Side-chain replacements in a minibinder directed at THO complex subunit 6 homolog

The target was THO complex subunit 6 homolog from Percomorphaceae, possibly a single domain of the protein.

Target sequence: TDSRVFQSCARPQYGKWISCLTTDSDWMLCGGGPSLSLWHLRSLSPTSIFPLTGCQRQTSFYQDMILAVGEGPSVAHCLLGGEVKAQIPCTPQSLNTLQLNTNSAEHRMLTVGGSSNHIDVFTNLSYRAFSLSF

Starting sequence of the 72-residue minibinder: QRVLSLVRFLRRYGESIDIYDWFYRNLRSLVRTSSVVSTRLRRFVDDLERYLESGDEELLREILDYYEREDA

Computed backbone of the complex, before any changes:
């Protein structure tokens, strides 16, 4: 079980590693090459592996979903059972950061940034509402 | 380099220190990880950090006014 956690998160001798970890209660998200995985911490066992390609750089739990950004130009919306529900295009060709405003139910916003001089803002997680330049 | 759109965003949506903290965290992460970040953005992020550390609403107004005037 523990070896399967490490195998799924992959820290192979070349080019595969854990690039981000996020926890919430008994759950852990492991991002990196080659896939995103969801783990149950009490049993240290994988419950889901998401068919995303590329290195994940930041992940977050949100309600009953998982959000992930990484080497591609999209925010992935994943269901806890392993399905990638959507990949929403963003302005940067590669994404480095994802921030959810969880402090306001009225102004729930997602911001993402990366390899561009823009910050994309989502006021509805299904689509980018606007982009801020700098 | 300009931060005017960031200032205008914060004036429109920044109804509480929590919103400034959330946006600051996004900007800080970007400054740490992106090759396209200007010196002006780095300075803006540092100024926002000063506001967040103090909770001084007058300081916030001075920061936003400064950057808006300089970029307008």
């Amino acid at each position: 079980t523990d070896s399967r956690v490490f195998q799924s998160c992959a820290r192979p001798q070349y080019g595969k590693w854990i690039s981000c970890l996020t926890t919430d209660s008994d759950w852990m998200l492991c991002g990196g090459g080659p896939s995103l995985s969801l783990w149950h911490l009490r049993s240290l066992s994988p419950t889901s592996i998401f068919p995303l390609t590329g290195c994940q750089r930041q992940t977050s739990f949100y309600q009953d979903m998982i959000l992930a950004v990484g080497e591609g130009p999209s925010v992935a919306h994943c269901l806890l059972g392993g399905e990638v529900k959507a990949q929403i295009p963003c302005t940067p060709q590669s994404l480095n950061t994802l921030q959810l405003n969880t402090n306001s139910a009225e102004h729930r916003m997602l911001t993402v940034g990366g390899s561009s001089n823009h910050i994309d803002v989502f006021t509805n997680l299904s689509y980018r509402a606007f982009s801020l330049s700098f | 380099q300009r931060v005017l759109s960031l200032v205008r965003f914060l004036r429109r949506y920044g109804e509480s220190i929590d919103i400034y903290d959330w946006f600051y965290r996004n900007l800080r992460s970007l400054v740490r990880t992106s090759s396209v970040v200007s010196t002006r953005l780095r300075r803006f992020v540092d100024d926002l950090e000063r506001y967040l550390e103090s909770g001084d609403e007058e300081l916030l107004r001075e920061i936003l006014d400064y950057y808006e005037r300089e970029d307008a």

No binding measurements were used here; every structure and outcome is a computed prediction.

1. The first variant combined D18A, in the binder's second helix, with V36E, in the loop that follows. It was disfavored by the calculation. In the starting design, D18 had rested against target N103 and V36 against target S116, but the variant could not be placed reliably on the target. Shortening the aspartate may have removed a useful contact, or a charged glutamate may have fitted poorly where a small nonpolar valine had been. The two effects could not be separated, and the starting design remained the current lead.

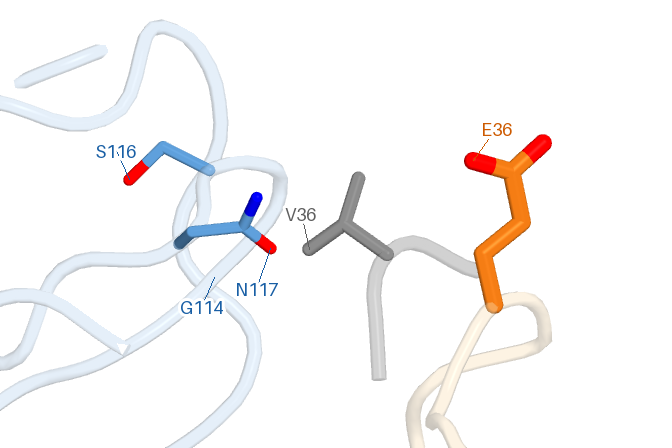
Binder replacement V36E, with the old side chain in gray, the new one in orange, and target residues G114, S116 and N117 in blue. These views use one predicted model apiece and draw its polar contacts as dashes; the text follows the consensus of the predictions, so the two can differ.

2. Q1G, at the binder's N-terminus, and D47E, in its third helix, were together predicted to stabilize the complex. Neither position made a persistent contact with the target before or after, but the binder shifted on the surface. Binder S5 came against target L132, and binder D21 formed a hydrogen bond to target Q99. Binder W22 exchanged its hydrogen bond to the target's Q99 backbone for one to T111, and drew away from target N101 and M109. The contacts did not reveal how either replacement produced this shift. Both were carried forward.

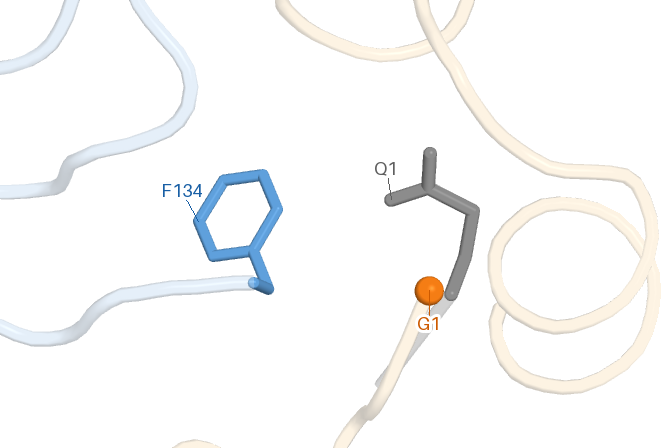
Binder replacement Q1G, shown with target F134.

3. The calculation strongly disfavored the pairing of S5Y, in the binder's first helix, with I17N, in the second. In the current lead, S5 lay against target L132 and hydrogen-bonded to the backbone of target S133, while I17 touched target N101. No dependable arrangement of the complex emerged for the variant. Tyrosine is much bulkier than serine, and asparagine is more polar and less suited to a helix than isoleucine, so either replacement could have contributed. Neither was kept.

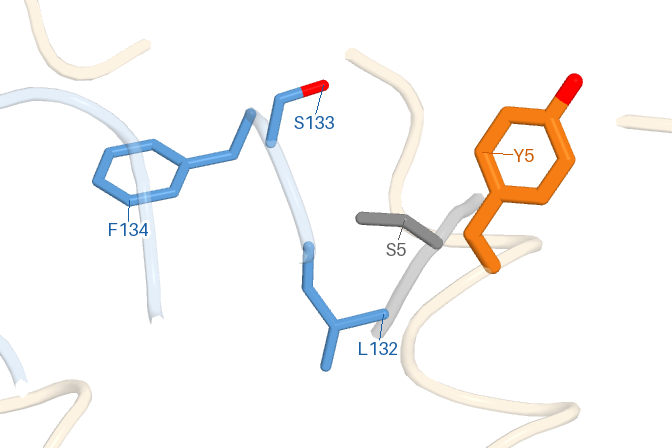
Binder replacement S5Y, shown with target L132, S133 and F134.

4. A variant carrying R25E in the second helix and L41F in the third was predicted to destabilize the complex greatly. Binder R25 had lain along target Q99, and binder L41 had made a hydrophobic contact with target F134. After the replacements, the binder's position was uncertain. Glutamate shortens the side chain and reverses its charge, while a rigid phenylalanine may not have fitted the space that leucine occupied. The loss could not be assigned to either alone, and the current lead stood.

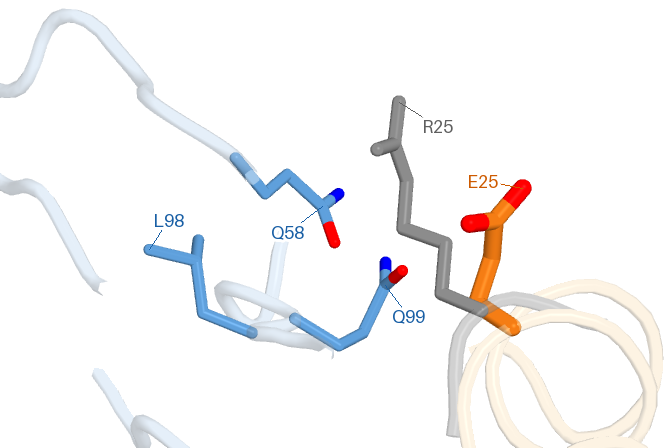
Binder replacement R25E, shown with target Q58, L98 and Q99.

5. F9L, a single replacement in the binder's first helix, was strongly disfavored by the calculation. The phenylalanine had sat against target M109 and L132, two nonpolar side chains presented by strands, and with leucine no well-defined complex was obtained. Because leucine is itself hydrophobic and readily forms helices, the result suggested that this patch needed the reach or flat face of the ring. F9 was retained.

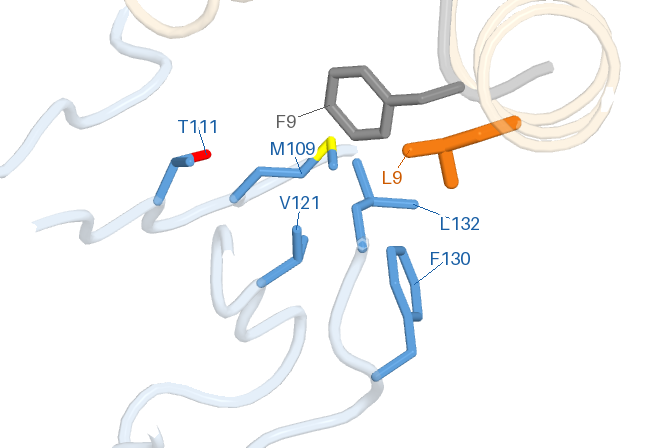
Binder replacement F9L, shown with target M109, T111, V121, F130 and L132.

6. One turn earlier in the same helix, L6I was favored by the calculation. Leucine had touched both target L132 and F134, whereas isoleucine touched only L132. Elsewhere, binder N26 gained a contact with target Q99. As the two side chains are isomers, a difference in shape may have altered how the helices settled on the target, although the local contacts offered no clear explanation. L6I became part of the current lead.

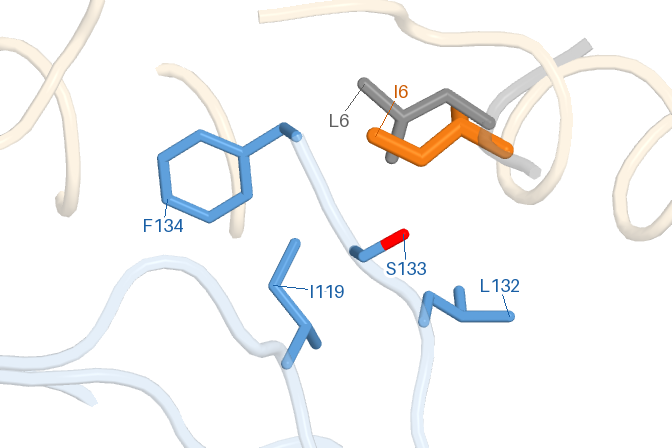
Binder replacement L6I, shown with target I119, L132, S133 and F134.

7. For V3S, in the binder's N-terminal loop, the prediction was a large destabilization of the complex. Valine had only grazed target S133, yet the serine variant had no trustworthy placement on the target. So marginal a contact did not account for the size of the effect. Valine may have helped to organize the start of the binder's first helix, but this remained conjecture. The replacement was discarded.

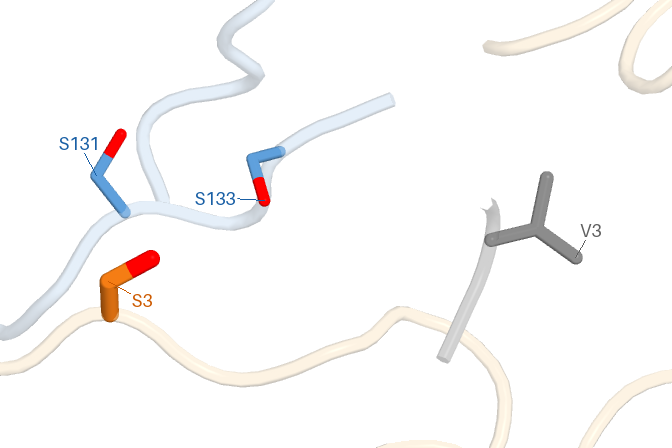
Binder replacement V3S, with the variant superimposed on the earlier design's pose and target S131 and S133 drawn.

8. F9W, which enlarged the aromatic side chain in the first helix, was predicted to destabilize the complex. Tryptophan reached the same target residues as phenylalanine did in the current lead, namely M109, F130 and L132. However, binder Y13, one turn along, lost its contacts with target M109 and F130. The larger ring therefore appeared to displace its neighbor without finding new partners. Taken with F9L, this pointed to a site closely matched to phenylalanine, which stayed in place.

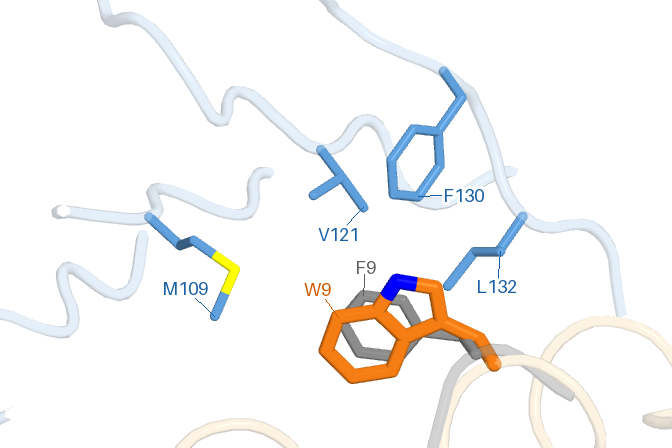
Binder replacement F9W, shown with target M109, V121, F130 and L132.

9. N26F, in the second helix, was introduced with D56N, in a binder loop, and the calculation strongly favored the pair. N26 had touched target Q99 and hydrogen-bonded to target T111. Phenylalanine gave up that bond but spread across target T97, Q99, T111, V112, G113 and I119. Glycine leaves room on a strand surface, and nearby threonine methyl groups and an isoleucine can provide a nonpolar lining for a ring. Binder E15 also gained packing and a hydrogen bond with target H107. Position 56 had no lasting target contact in either form, so N26F was the likelier cause, although it was not tested alone. Both replacements entered the current lead.

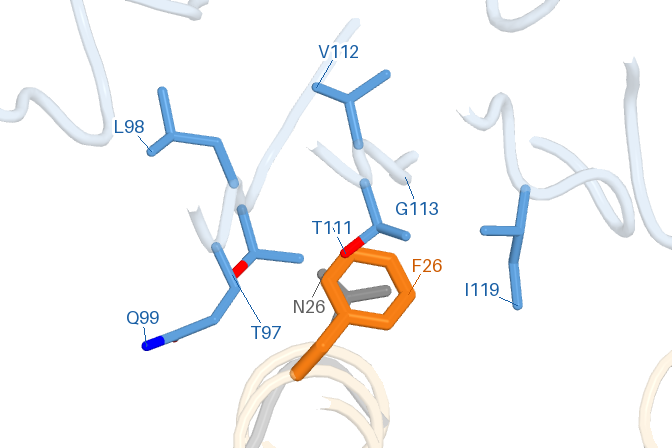
Binder replacement N26F, shown with target T97, L98, Q99, T111, V112, G113 and I119.

10. Combining F26Y with V36P, in the loop after the second helix, was predicted to destabilize the complex severely. Binder F26 had covered the strand surface around target T111 and G113, and binder V36 had met target S116 and F134. The variant could not be positioned with any certainty. The added hydroxyl may have lacked room or a polar partner, or proline may have forced the loop into an unsuitable shape. The variant did not distinguish these possibilities, and both replacements were dropped.

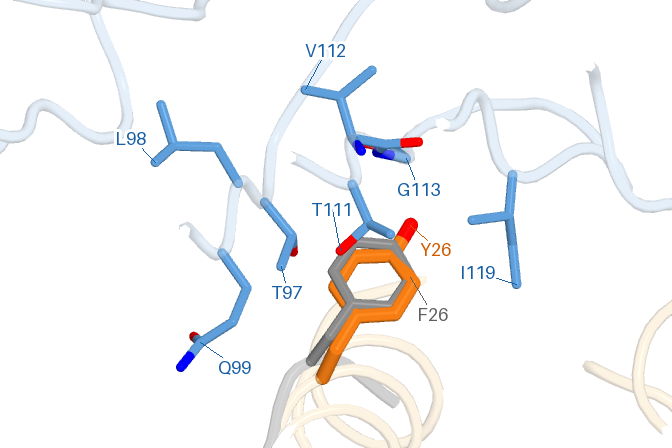
Binder replacement F26Y, shown with target T97, L98, Q99, T111, V112, G113 and I119.

11. E15V, in the loop between the first two helices, and I19V, in the second helix, left the predicted stability essentially unchanged. Both original side chains had lain against target H107, and E15 had also hydrogen-bonded to it. In the variant, binder V15 had no regular partner and binder V19 only brushed target N101. The contacts with H107, a loop residue, thus seemed to contribute little, perhaps because water competes well for such a hydrogen bond. The current lead was kept.

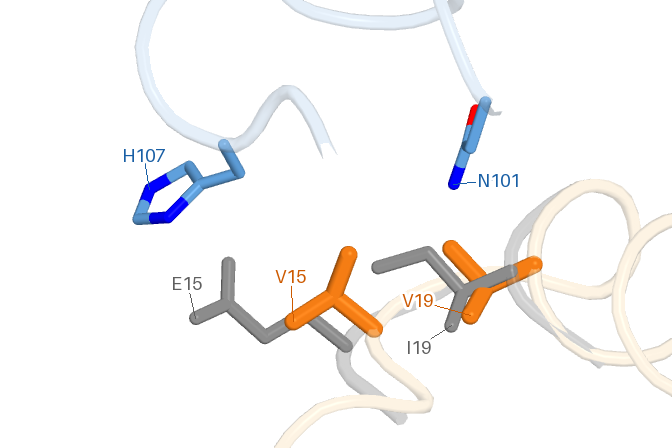
Binder replacements E15V and I19V, shown with target N101 and H107.

12. The calculation neither favored nor disfavored I6M in the first helix. Methionine kept the contact with target L132 and extended to target F134, while binder F23 lost its contact with target T111. The gain and loss may have offset one another. Since leucine had also reached F134, contact with that residue did not by itself explain the preferences at binder position 6. Isoleucine was retained.

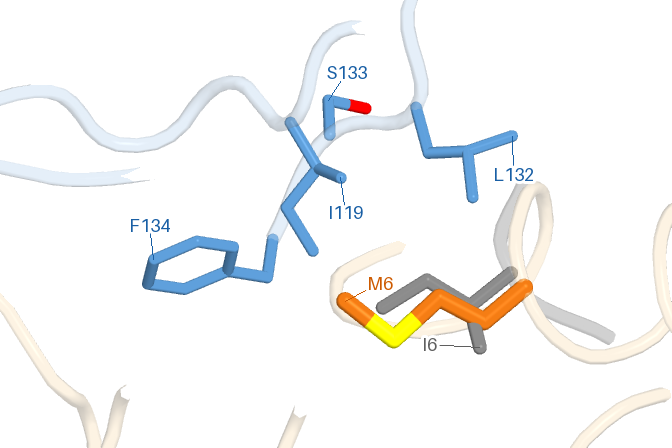
Binder replacement I6M, shown with target I119, L132, S133 and F134.

13. R2K, in the N-terminal loop, was neutral in the calculation. Both arginine and lysine made only glancing contact with target S133 and F134. The replacement preserved a long, positively charged side chain at the margin of the interface, which was consistent with the lack of effect. It was not adopted.

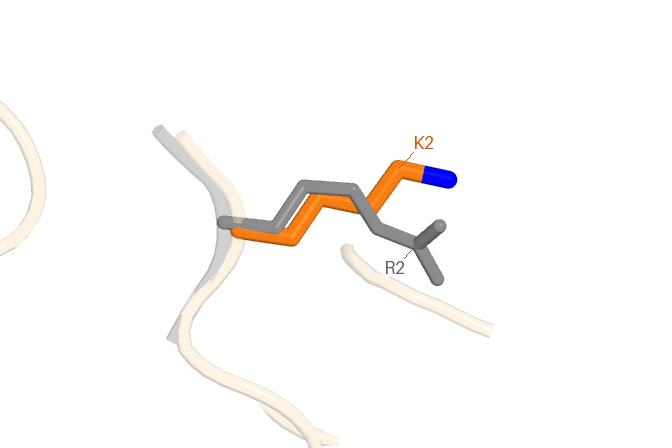
Binder replacement R2K, with no target residue near enough to be drawn.

14. At the same position, R2Y made no appreciable difference to the predicted stability. Tyrosine skimmed target S133 and F134 just as arginine had. With the charge removed and a ring added to no effect, binder position 2 appeared tolerant of quite different chemistry, unlike the adjacent V3 in its response to serine. The current lead kept its arginine.

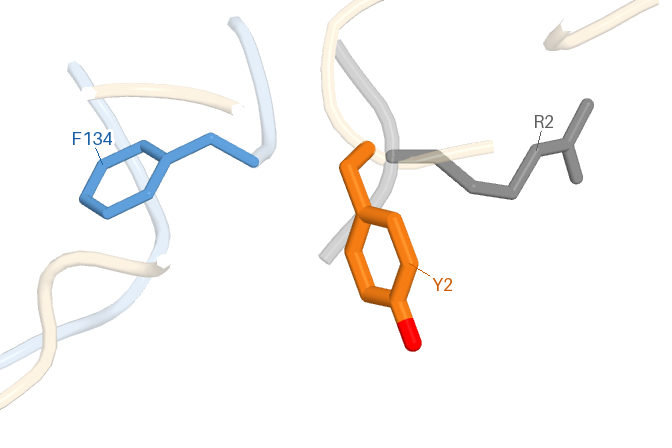
Binder replacement R2Y, shown with target F134.

15. A variant with S5F in the first helix and E15Y in the following loop was predicted to form a complex about as stable as that of the current lead. Binder F5 still touched target L132 but lacked serine's hydrogen bond to the target's S133 backbone. Binder Y15 stayed against target H107 and hydrogen-bonded to target S104 instead, while binder I6 moved from target L132 to I119. Unless the replacements compensated for each other, position 5 needed neither small size nor that hydrogen bond. This made I17N, or the tyrosine hydroxyl, a more plausible source of the loss in variant 3 than ring size alone. Neither replacement was carried forward.

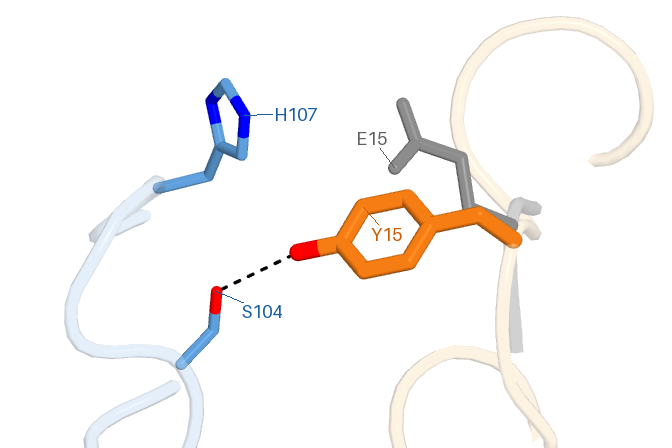
Binder replacement E15Y, shown with target S104 and H107.

16. F26H, made alone in the second helix, was disfavored by the calculation. Histidine hydrogen-bonded to target T97 and T111 and lay against Q99, T111 and V112, but no longer reached target G113 or I119. Binder S29 lost its own hydrogen bond to target T97, while binder W22 gained a contact with target L100. The new polar interactions apparently did not repay the lost nonpolar coverage and the cost of removing water from histidine. F26 was retained.

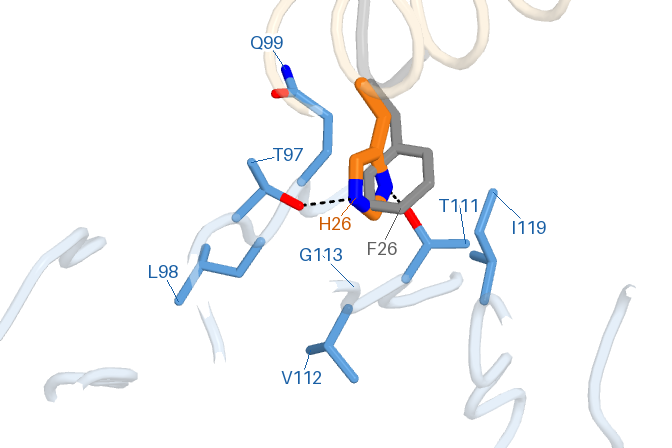
Binder replacement F26H, shown with target T97, L98, Q99, T111, V112, G113 and I119.

The best design overall was variant 9, which carried Q1G, L6I, N26F, D47E and D56N. The calculation strongly favored it over the starting design, and its interface was predicted with confidence.

Final sequence: GRVLSIVRFLRRYGESIDIYDWFYRFLRSLVRTSSVVSTRLRRFVDELERYLESGNEELLREILDYYEREDA

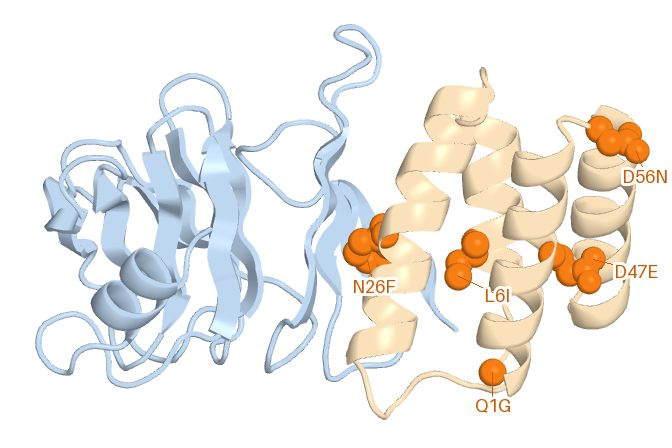
The whole final complex, with the target in pale blue, the binder in pale orange, and side chains that differ from the start as orange spheres.

Taken together, the predictions favored a binder that covered the target's strands with closely fitted aromatic and aliphatic side chains. The clearest preferences were for phenylalanine at binder position 9, against target M109, F130 and L132, and at position 26, over the surface around target T111, G113 and I119. At binder position 6, beside target L132, isoleucine was preferred to leucine, and methionine served about as well as isoleucine. Binder Y13, W22, F23 and L30 extended this packing, while W22, S29, T33 and S34 supplied hydrogen bonds to target Q99, T97, N96 and G114, respectively. None of these supporting residues was varied, so their roles rested on modelled contacts alone.

The predictions argued against leucine or tryptophan at binder position 9, histidine at 26 and serine at 3. They also supported keeping binder V36 and L41 near target F134, and treating I17N, D18A, R25E, S5Y and F26Y with caution, although that evidence came only from paired replacements. Binder positions 2, 15 and 19 tolerated the replacements tried, and position 5 accepted phenylalanine alongside E15Y. On this surface, the calculation favored a well-fitted nonpolar ring over additional hydrogen bonds.